The target was the plasmid stabilization system protein from Bacteria candidate phyla.

Target sequence: MELRFRESAVVDVRTFVTSYIEGFFELYSDTGIWSEDAILQNVFSNGEKLFRDLYDAIEMQLSGSRVLGRKKLDRGWYECRFRSGTRLIIVYYSEDKKARIRWIESMHIERKPIIF

Starting minibinder sequence: MRFEEISADYLFEIFERLAKRILKRKGIPFDFSFLEGDGSAEDLSPRAIELLRNLIEAAEVLAEFAARTGNASRFESFIEELERFLRR

The predicted pose of the binder on its target:
Amino acid sequence: MELRFRESAVVDVRTFVTSYIEGFFELYSDTGIWSEDAILQNVFSNGEKLFRDLYDAIEMQLSGSRVLGRKKLDRGWYECRFRSGTRLIIVYYSEDKKARIRWIESMHIERKPIIF
Amino acid sequence: MRFEEISADYLFEIFERLAKRILKRKGIPFDFSFLEGDGSAEDLSPRAIELLRNLIEAAEVLAEFAARTGNASRFESFIEELERFLRR
């Protein structure tokens, strides 16, 4: 099925990635150990990788005709819990079977401490 | 919206916010309005010029990522404007 994101799910992804990037930036900037160019290069490289890893995990779990381990919720929504590496991801979605679209309605992406 | 479009559309916003924060922390009043004025890189310290070049490098990496979805234009415009400013 084709995956599409509702505006609320778009905000969830953007909020998570923004928080990760800004948290990483603040951690290294506050320590004074790293130069600005080293911080800059790492922040954006890690942000790009984070986006790619999220996309791959979501597509792997939700793009097929079947979603293993899903939990049915009220109002025709489903919950799917899975991991991308060690990071827990919870996706809430609905299906438009006539259009063959799986609408990602909202997401929770586990926040982890940034440790280097 | 497709996932690729999500990532491409907003990375420039994050980049711009972080760039402004870095410049503010260094005491550089670079609010991108300098790009429209008749100021020049000669008014900046060598360290400020180096920082602006590092921002160009970061923008080039992000432009490459955004190009996968045809959304590199904001990064490319930023790179062009800043490079022009640095050459003046």
């Amino acid at each position: 099925m084709e995956l599409r994101f509702r505006e609320s799910a778009v905000v969830d992804v953007r909020t998570f990635v923004t928080s990760y990037i800004e948290g990483f930036f603040e951690l290294y900037s506050d320590t004074g150990i790293w130069s600005e160019d080293a911080i800059l290069q790492n922040v954006f490289s890690n942000g790009e990788k984070l986006f790619r890893d999220l996309y791959d995990a979501i597509e792997m779990q939700l793009s097929g005709s079947r979603v293993l381990g899903r939990k049915k919720l009220d109002r025709g929504w489903y919950e799917c819990r899975f991991r991308s590496g060690t990071r827990l991801i919870i996706v809430y979605y609905s299906e438009d079977k006539k259009a063959r679209i799986r609408w990602i309605e909202s997401m929770h992406i586990e926040r982890k401490p940034i440790i280097f | 919206m497709r996932f690729e479009e999500i990532s491409a559309d907003y990375l420039f916003e994050i980049f711009e916010r972080l760039a402004k924060r870095i410049l503010k922390r260094k005491g550089i009043p670079f609010d991108f309005s300098f790009l429209e004025g008749d100021g020049s890189a000669e008014d900046l310290s060598p360290r400020a010029i180096e920082l602006l070049r590092n921002l160009i490098e970061a923008a080039e990496v992000l432009a490459e990522f955004a190009a996968r979805t045809g959304n590199a234009s904001r990064f490319e415009s930023f790179i062009e404007e800043l490079e022009r400013f640095l050459r003046r």

All structures and binding effects described here were predicted by computation, not measured in a laboratory.

The first mutant changed binder Leu11 to Val and Val61 to Leu. The predicted outcome was a loss of binding, so the starting design stayed on as the parent, the best design so far. Leu11, in the binder's second helix, had only grazed target Phe51, and Val61, in the fourth, had no steady partner. The mutant could not be placed reliably on the target, and neither change could be blamed alone.

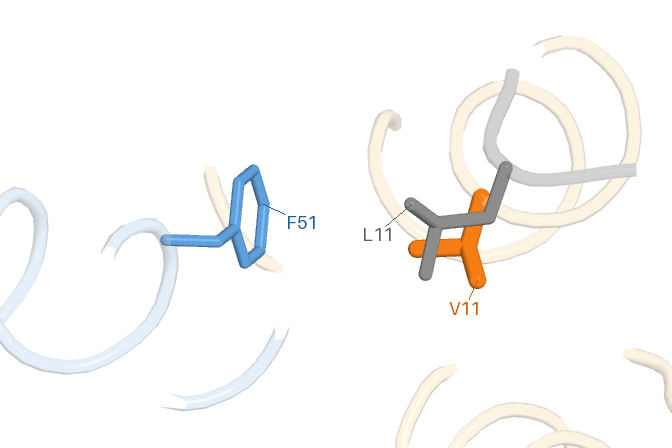
Binder Leu11 to Val beside target Phe51, with the old side chain in gray, the new one in orange and the target residue in blue. These views use one predicted model apiece and draw its polar contacts as dashes; the discussion ignores those that don't recur across predictions.

Here's what Met1 to Ser did to the binder: it lowered predicted affinity. From the opening loop, Met1 had made a backbone hydrogen bond with target Phe5 and rested against target Val10. Serine offered the same backbone but little greasy surface, so lost packing was a plausible cause, though the mutant's position was too uncertain to confirm it.

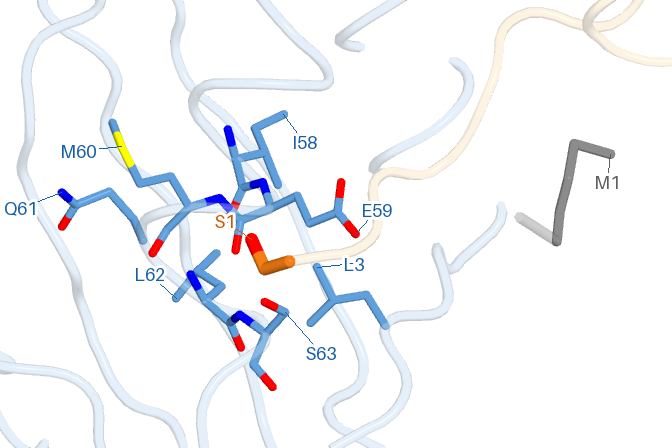
Binder Met1 to Ser, laid onto the parent's pose, with target Leu3 and Ile58 through Ser63.

With Glu4 to Phe, the binder's modelled hold on the target loosened. Glu4, in the first helix, had only brushed target Tyr55. No dependable arrangement emerged for the mutant, and that faint contact did not explain the loss.

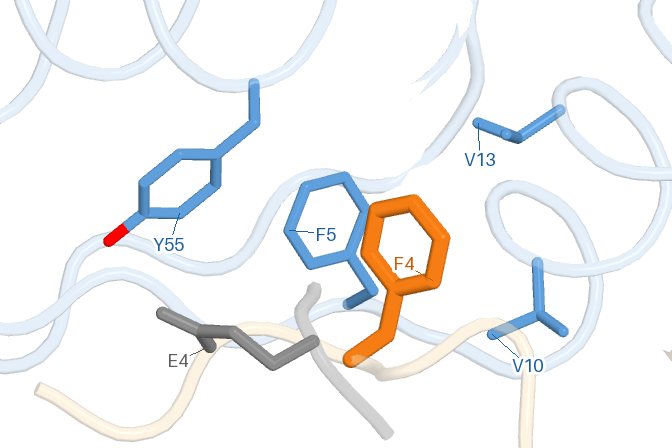
Binder Glu4 to Phe, laid onto the parent's pose, with target Phe5, Val10, Val13 and Tyr55.

When binder Leu11 was changed to Phe, predicted binding went up sharply. Where leucine had hardly reached target Phe51, the ring packed against target Ile21, Phe44 and Phe51. Binder Ile6 also gained target Phe51 as binder Tyr10 lost it, and binder Phe65 reached target Ser45. The larger aromatic side chain probably filled a hydrophobic space that leucine and valine were too small to span. This mutant became the parent.

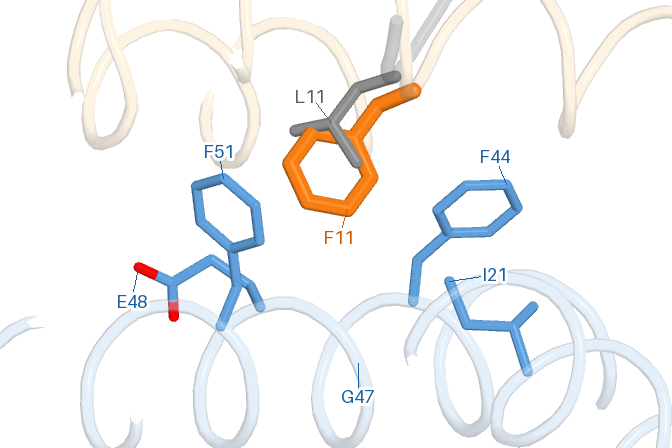
Binder Leu11 to Phe among target Ile21, Phe44, Gly47, Glu48 and Phe51.

Here was the call for Phe3 to Leu: predicted binding was flat. In the first helix, leucine kept the ring's contacts with target Phe5, Phe51 and Tyr55 and added target Val13, while binder Ile6 lost target Phe5. A sizeable aliphatic group apparently served as well as an aromatic one here, and the parent was retained.

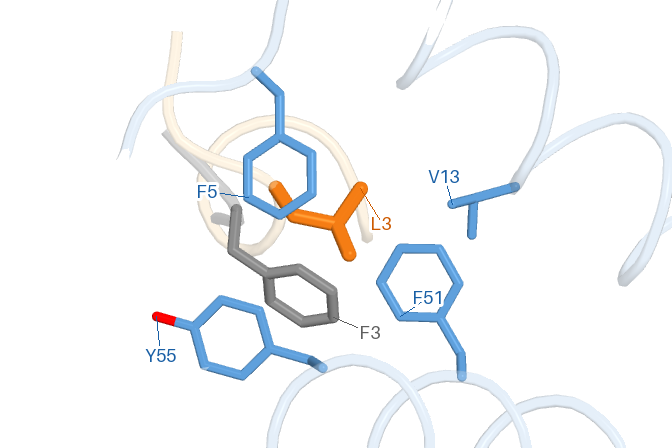
Binder Phe3 to Leu with target Phe5, Val13, Phe51 and Tyr55.

The computed outcome of Asn54 to Gln was a gain in binding. Asparagine, in the binder's fourth helix, had only skimmed target Glu36 and Asp37, whereas glutamine settled against Asp37. Binder Phe11 also picked up target Gly47. The extra methylene likely brought the neutral amide within useful reach of this acidic patch, and Gln54 was carried forward.

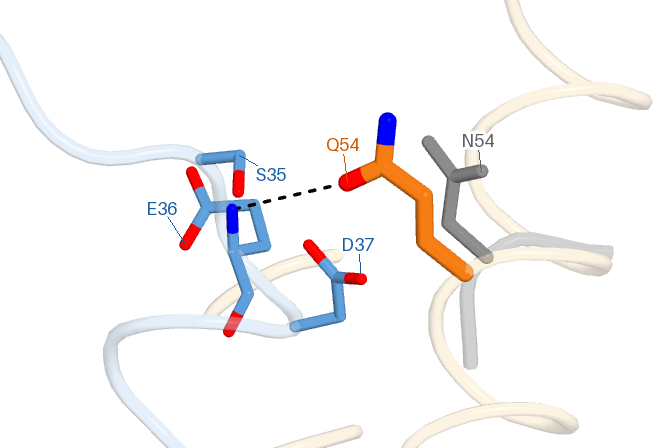
Binder Asn54 to Gln near target Ser35, Glu36 and Asp37.

What Arg21 to Met did to the binder was lower its predicted affinity steeply. The arginine, in the second helix, had formed a salt bridge with target Glu26. Methionine lay against target Phe25 instead, and binder Phe65 lost target Ser45. Hydrophobic contact seemed a poor replacement for a positive charge beside the target's glutamates, so Arg21 stayed.

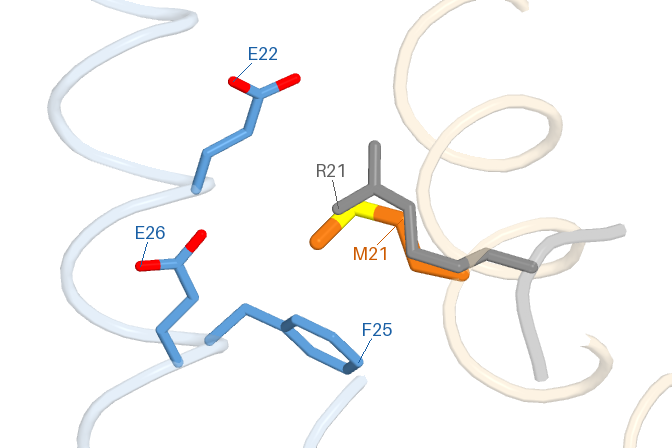
Binder Arg21 to Met with target Glu22, Phe25 and Glu26.

With Ile22 to Val, the predicted grip on the target slackened. Isoleucine, also in the second helix, had touched target Phe25, Glu36 and Leu40. Valine, a carbon shorter, kept the others but no longer reached Leu40, which suggested that this hydrophobic contact mattered. The change was dropped.

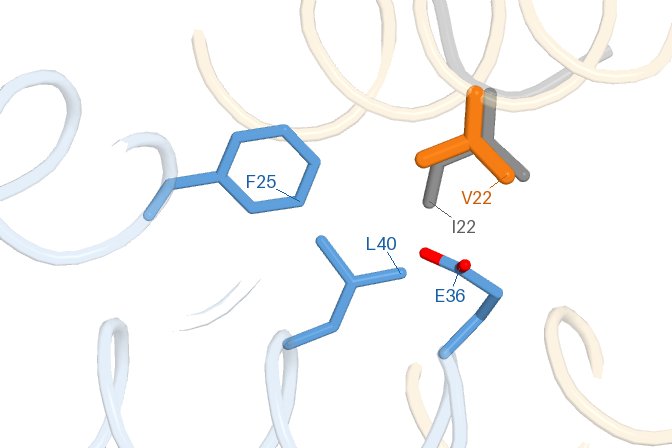
Binder Ile22 to Val against target Phe25, Glu36 and Leu40.

When binder Glu4 went to Pro and Ile22 to Leu together, computed binding fell a long way. The parent had lightly touched target Tyr55 through Glu4, and packed against target Phe25, Glu36 and Leu40 through Ile22. The mutant gave no trustworthy complex to compare. Proline might have disturbed the first helix, or leucine's different branching might have fitted badly, but the effects could not be separated.

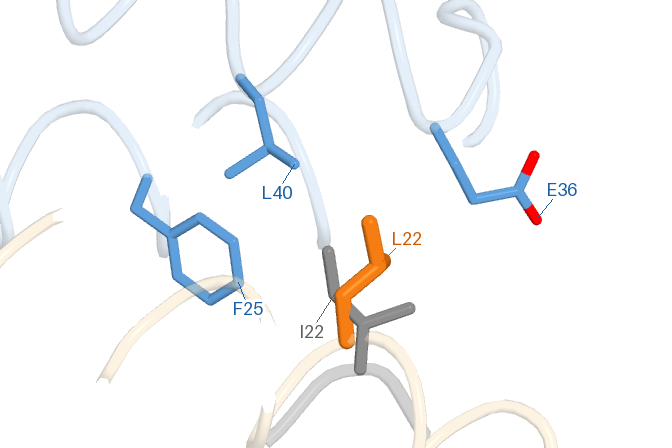
Binder Ile22 to Leu with target Phe25, Glu36 and Leu40.

The call for Ser7 to Leu was that predicted binding stayed level. Serine, in the first helix, had touched target Phe51, and leucine extended to target Arg14 and Val17 as well. Meanwhile, binder Tyr10 lost its packing on target Val17 and its hydrogen bonds to the backbone of target Arg14 and Thr18. Gains and losses may have cancelled, and the parent kept its serine.

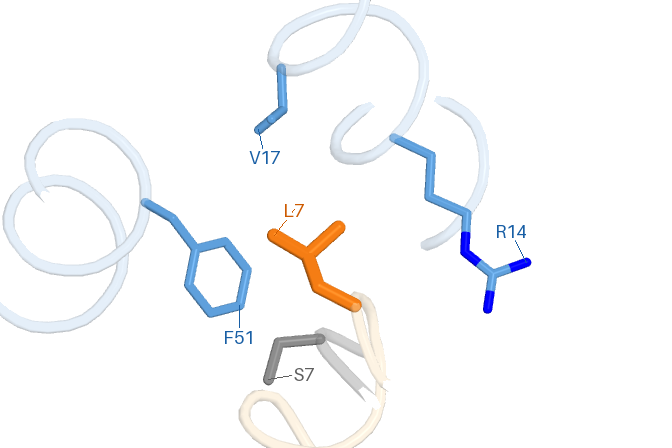
Binder Ser7 to Leu with target Arg14, Val17 and Phe51.

The outcome of Ile14 to Leu was a predicted gain in binding. Both side chains reached from the second helix to target Thr18, Ile21 and Phe44, so their own partners did not explain it. Elsewhere, binder Phe11 gained target Val17, binder Arg68 was no longer close to the similarly charged target Arg52, and binder Arg25 lost a hydrogen bond to target Ser29. Leucine's shape or its greater liking for helices may have helped. This mutant became the parent.

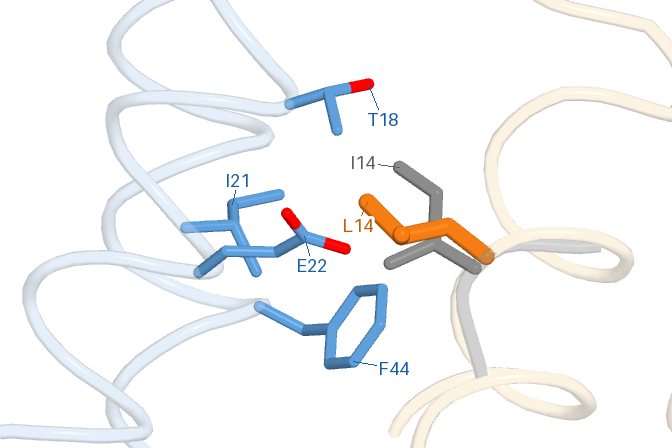
Binder Ile14 to Leu among target Thr18, Ile21, Glu22 and Phe44.

Here's what Leu18 to Pro did: it greatly lowered the expected affinity. Leu18 had sat in the middle of the binder's second helix, against target Phe25, Leu40 and Phe44. The mutant found no convincing placement. Proline, which cannot donate a backbone hydrogen bond, probably distorted the helix while also removing that packing.

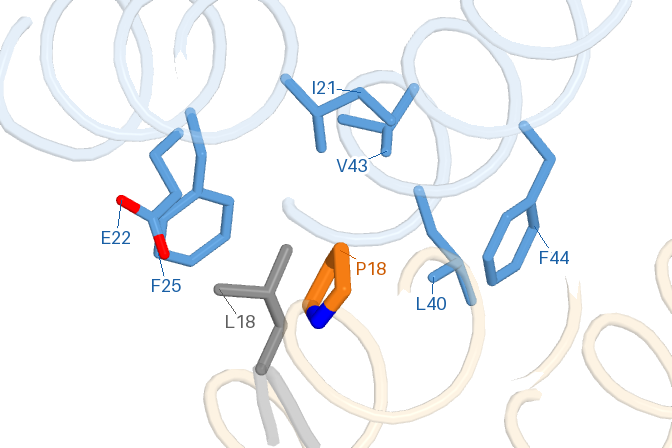
Binder Leu18 to Pro with target Ile21, Glu22, Phe25, Leu40, Val43 and Phe44.

With Phe3 to Val and Phe11 to Val, the binder's computed hold loosened drastically. Phe3 had leaned on target Phe51 and Tyr55, while Phe11 had spanned target Val17, Ile21, Phe44, Gly47, Glu48 and Phe51. How the mutant would sit was unclear. Valines were presumably too short to cover this surface, although each change's share of the loss was unknown.

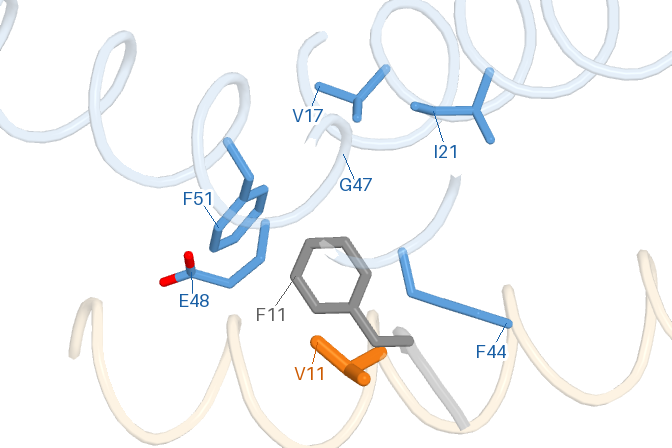
Binder Phe11 to Val with target Val17, Ile21, Phe44, Gly47, Glu48 and Phe51.

When binder Phe11 was changed to Leu and Phe15 to Met, predicted binding went far down. Both rings had pressed on target Phe44 from the second helix, and without them no reliable complex formed in the prediction. The earlier gain from Phe11 made its reversal a likely contributor, but the effect of Met15 alone remained open.

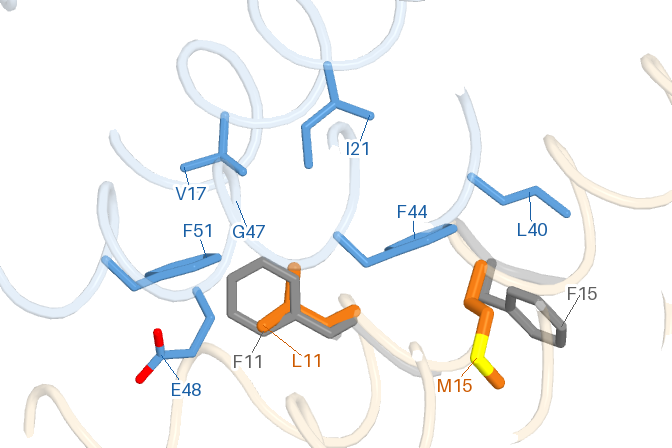
Binder Phe11 to Leu and Phe15 to Met, with target residues including Ile21, Leu40, Phe44 and Phe51.

Here was the call for Glu57 to Tyr: modelled binding was flat. The glutamate, in the binder's fourth helix, had sat near the negative charge of target Asp37. Tyrosine removed that pairing but only grazed target Asp37 and Gln41. The repulsion apparently cost little, and the parent stood.

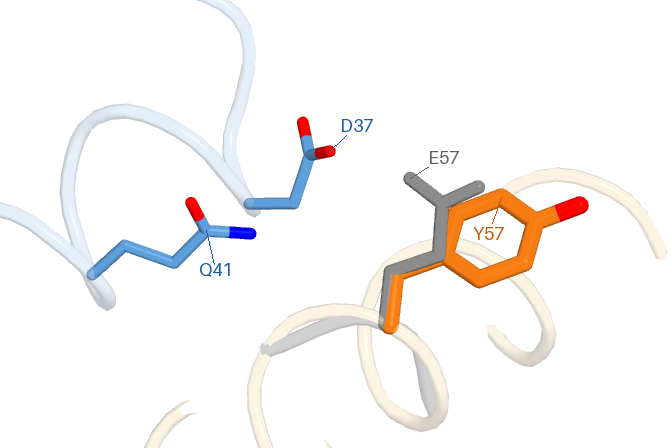
Binder Glu57 to Tyr near target Asp37 and Gln41.

The predicted outcome of Tyr10 to Trp was a loss of binding. Tyrosine, early in the second helix, had hydrogen bonded to the backbone of target Arg14 and Thr18 and to that threonine's side chain. Tryptophan still packed on target Arg14 and Val17 and added target Phe51, but made none of those bonds. The extra ring surface probably could not make up for the missing hydroxyl, so Tyr10 stayed.

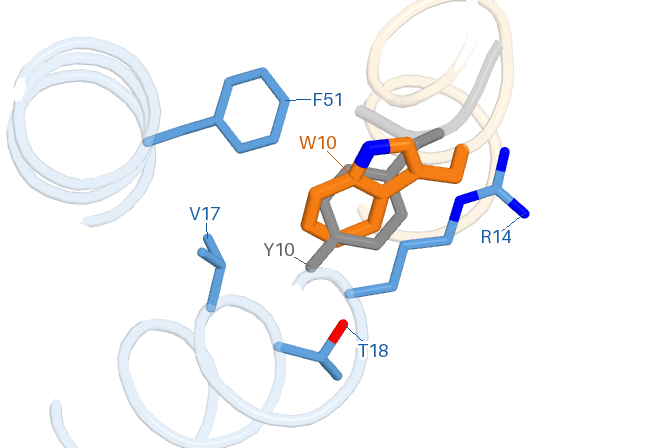
Binder Tyr10 to Trp with target Arg14, Val17, Thr18 and Phe51.

What Ser7 to Ala and Glu57 to Ala did together was leave predicted affinity about unchanged. Binder Ala7 touched target Phe51 just as serine had, and binder Ala57 shed the charge near target Asp37 while making little contact. Neither the serine hydroxyl nor the glutamate seemed important, unless their effects had offset each other. Neither change was kept.

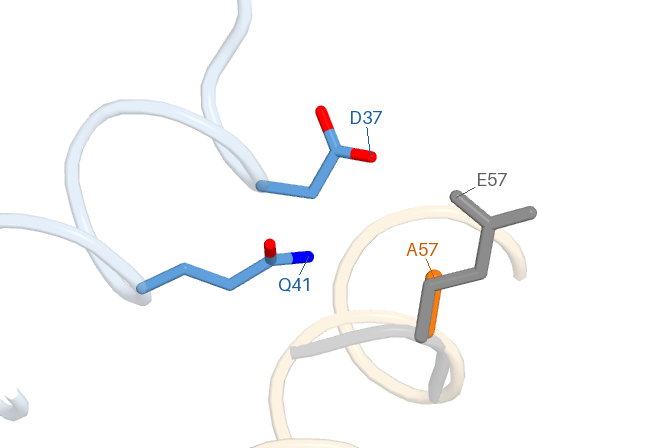
Binder Glu57 to Ala beside target Asp37 and Gln41.

With Arg2 to Asn and Leu55 to Phe, the binder's predicted hold tightened. In the opening loop, Arg2 had formed a salt bridge with target Glu2 but also lain near the positive target Arg4. Asparagine gave up both and just brushed target Tyr55. Binder Met1 shifted its backbone hydrogen bond from target Phe5 to Leu3, and packed on target Arg4 and Phe5 instead of Val10.

In the fourth helix, Phe55 rested on target Leu40, which leucine had scarcely reached, although binder Phe11 lost target Val17. The rearranged loop, the larger ring or both could have supplied the gain, and both changes entered the parent.

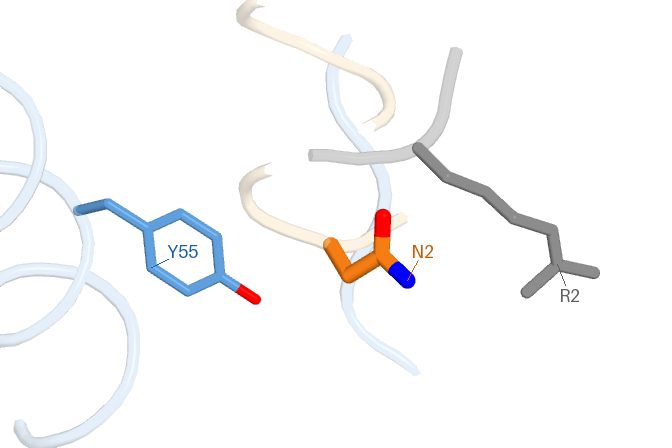
Binder Arg2 to Asn near target Tyr55, with the old binder laid onto the new pose.

When Ser7 was changed to Leu in this parent, computed binding went down sharply. Serine had still been touching target Phe51, but the mutant could not be positioned with any certainty. The same change had been neutral before Leu14, Asn2 and Phe55 joined the binder. Perhaps the adjusted interface had less room for a bulky side chain, though the contacts could not establish that.

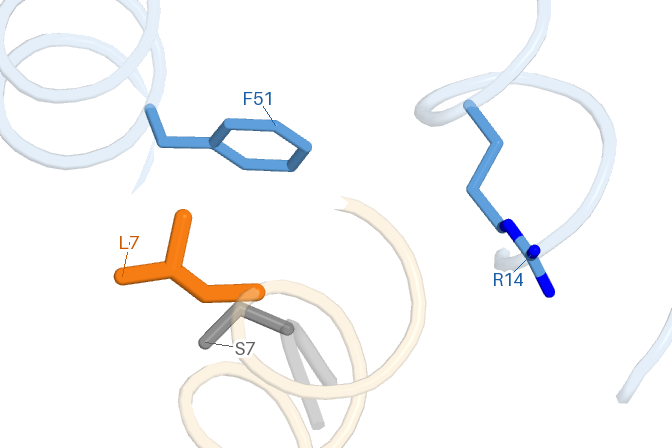
Binder Ser7 to Leu with target Arg14 and Phe51.

The best design overall therefore carried Arg2 to Asn, Leu11 to Phe, Ile14 to Leu, Asn54 to Gln and Leu55 to Phe. It was predicted to bind far better than the start, with a confidently modelled interface.

Final sequence: MNFEEISADYFFELFERLAKRILKRKGIPFDFSFLEGDGSAEDLSPRAIELLRQFIEAAEVLAEFAARTGNASRFESFIEELERFLRR

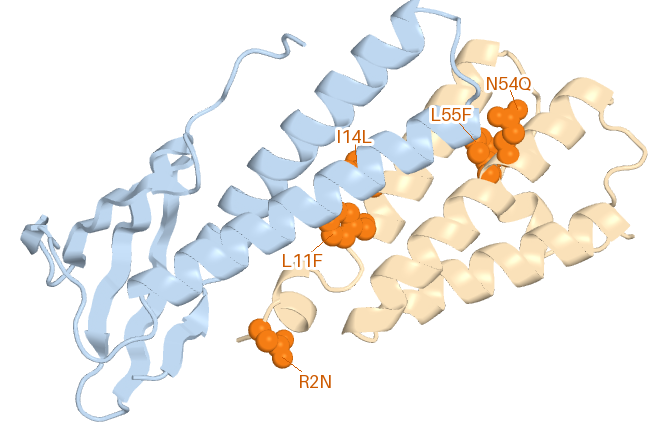
The whole final complex, with the target in pale blue, the binder in pale orange and the side chains that differ from the start as orange spheres.

So what did this target want from a binder? Above all, the predictions favored a well-filled hydrophobic face on the binder's second helix, with aromatic Phe11 against target Ile21, Phe44 and Phe51. Binder Leu14, Phe15 and Leu18 continued that face over target Phe44, and binder Ile22 carried it to target Phe25 and Leu40. In the first helix, binder position 3 accepted either phenylalanine or leucine against target Phe51 and Tyr55.

Around that core, the predictions favored polar side chains matched to their partners: binder Tyr10 hydrogen bonding to target Arg14 and Thr18, positive binder Arg21 facing target Glu22 and Glu26, and binder Gln54 reaching the backbone of target Glu36 and Asp37. Binder Asn2 and Phe55 were favored as a pair, while position 57 was tolerant.

The predictions argued against proline in the contact helices, smaller side chains at binder positions 1, 11 and 22, phenylalanine at 4, and trading the polar contacts of Tyr10 or Arg21 for hydrophobic surface. They also made a small residue the safer choice at binder position 7, where leucine was harmless in one parent and very costly in another.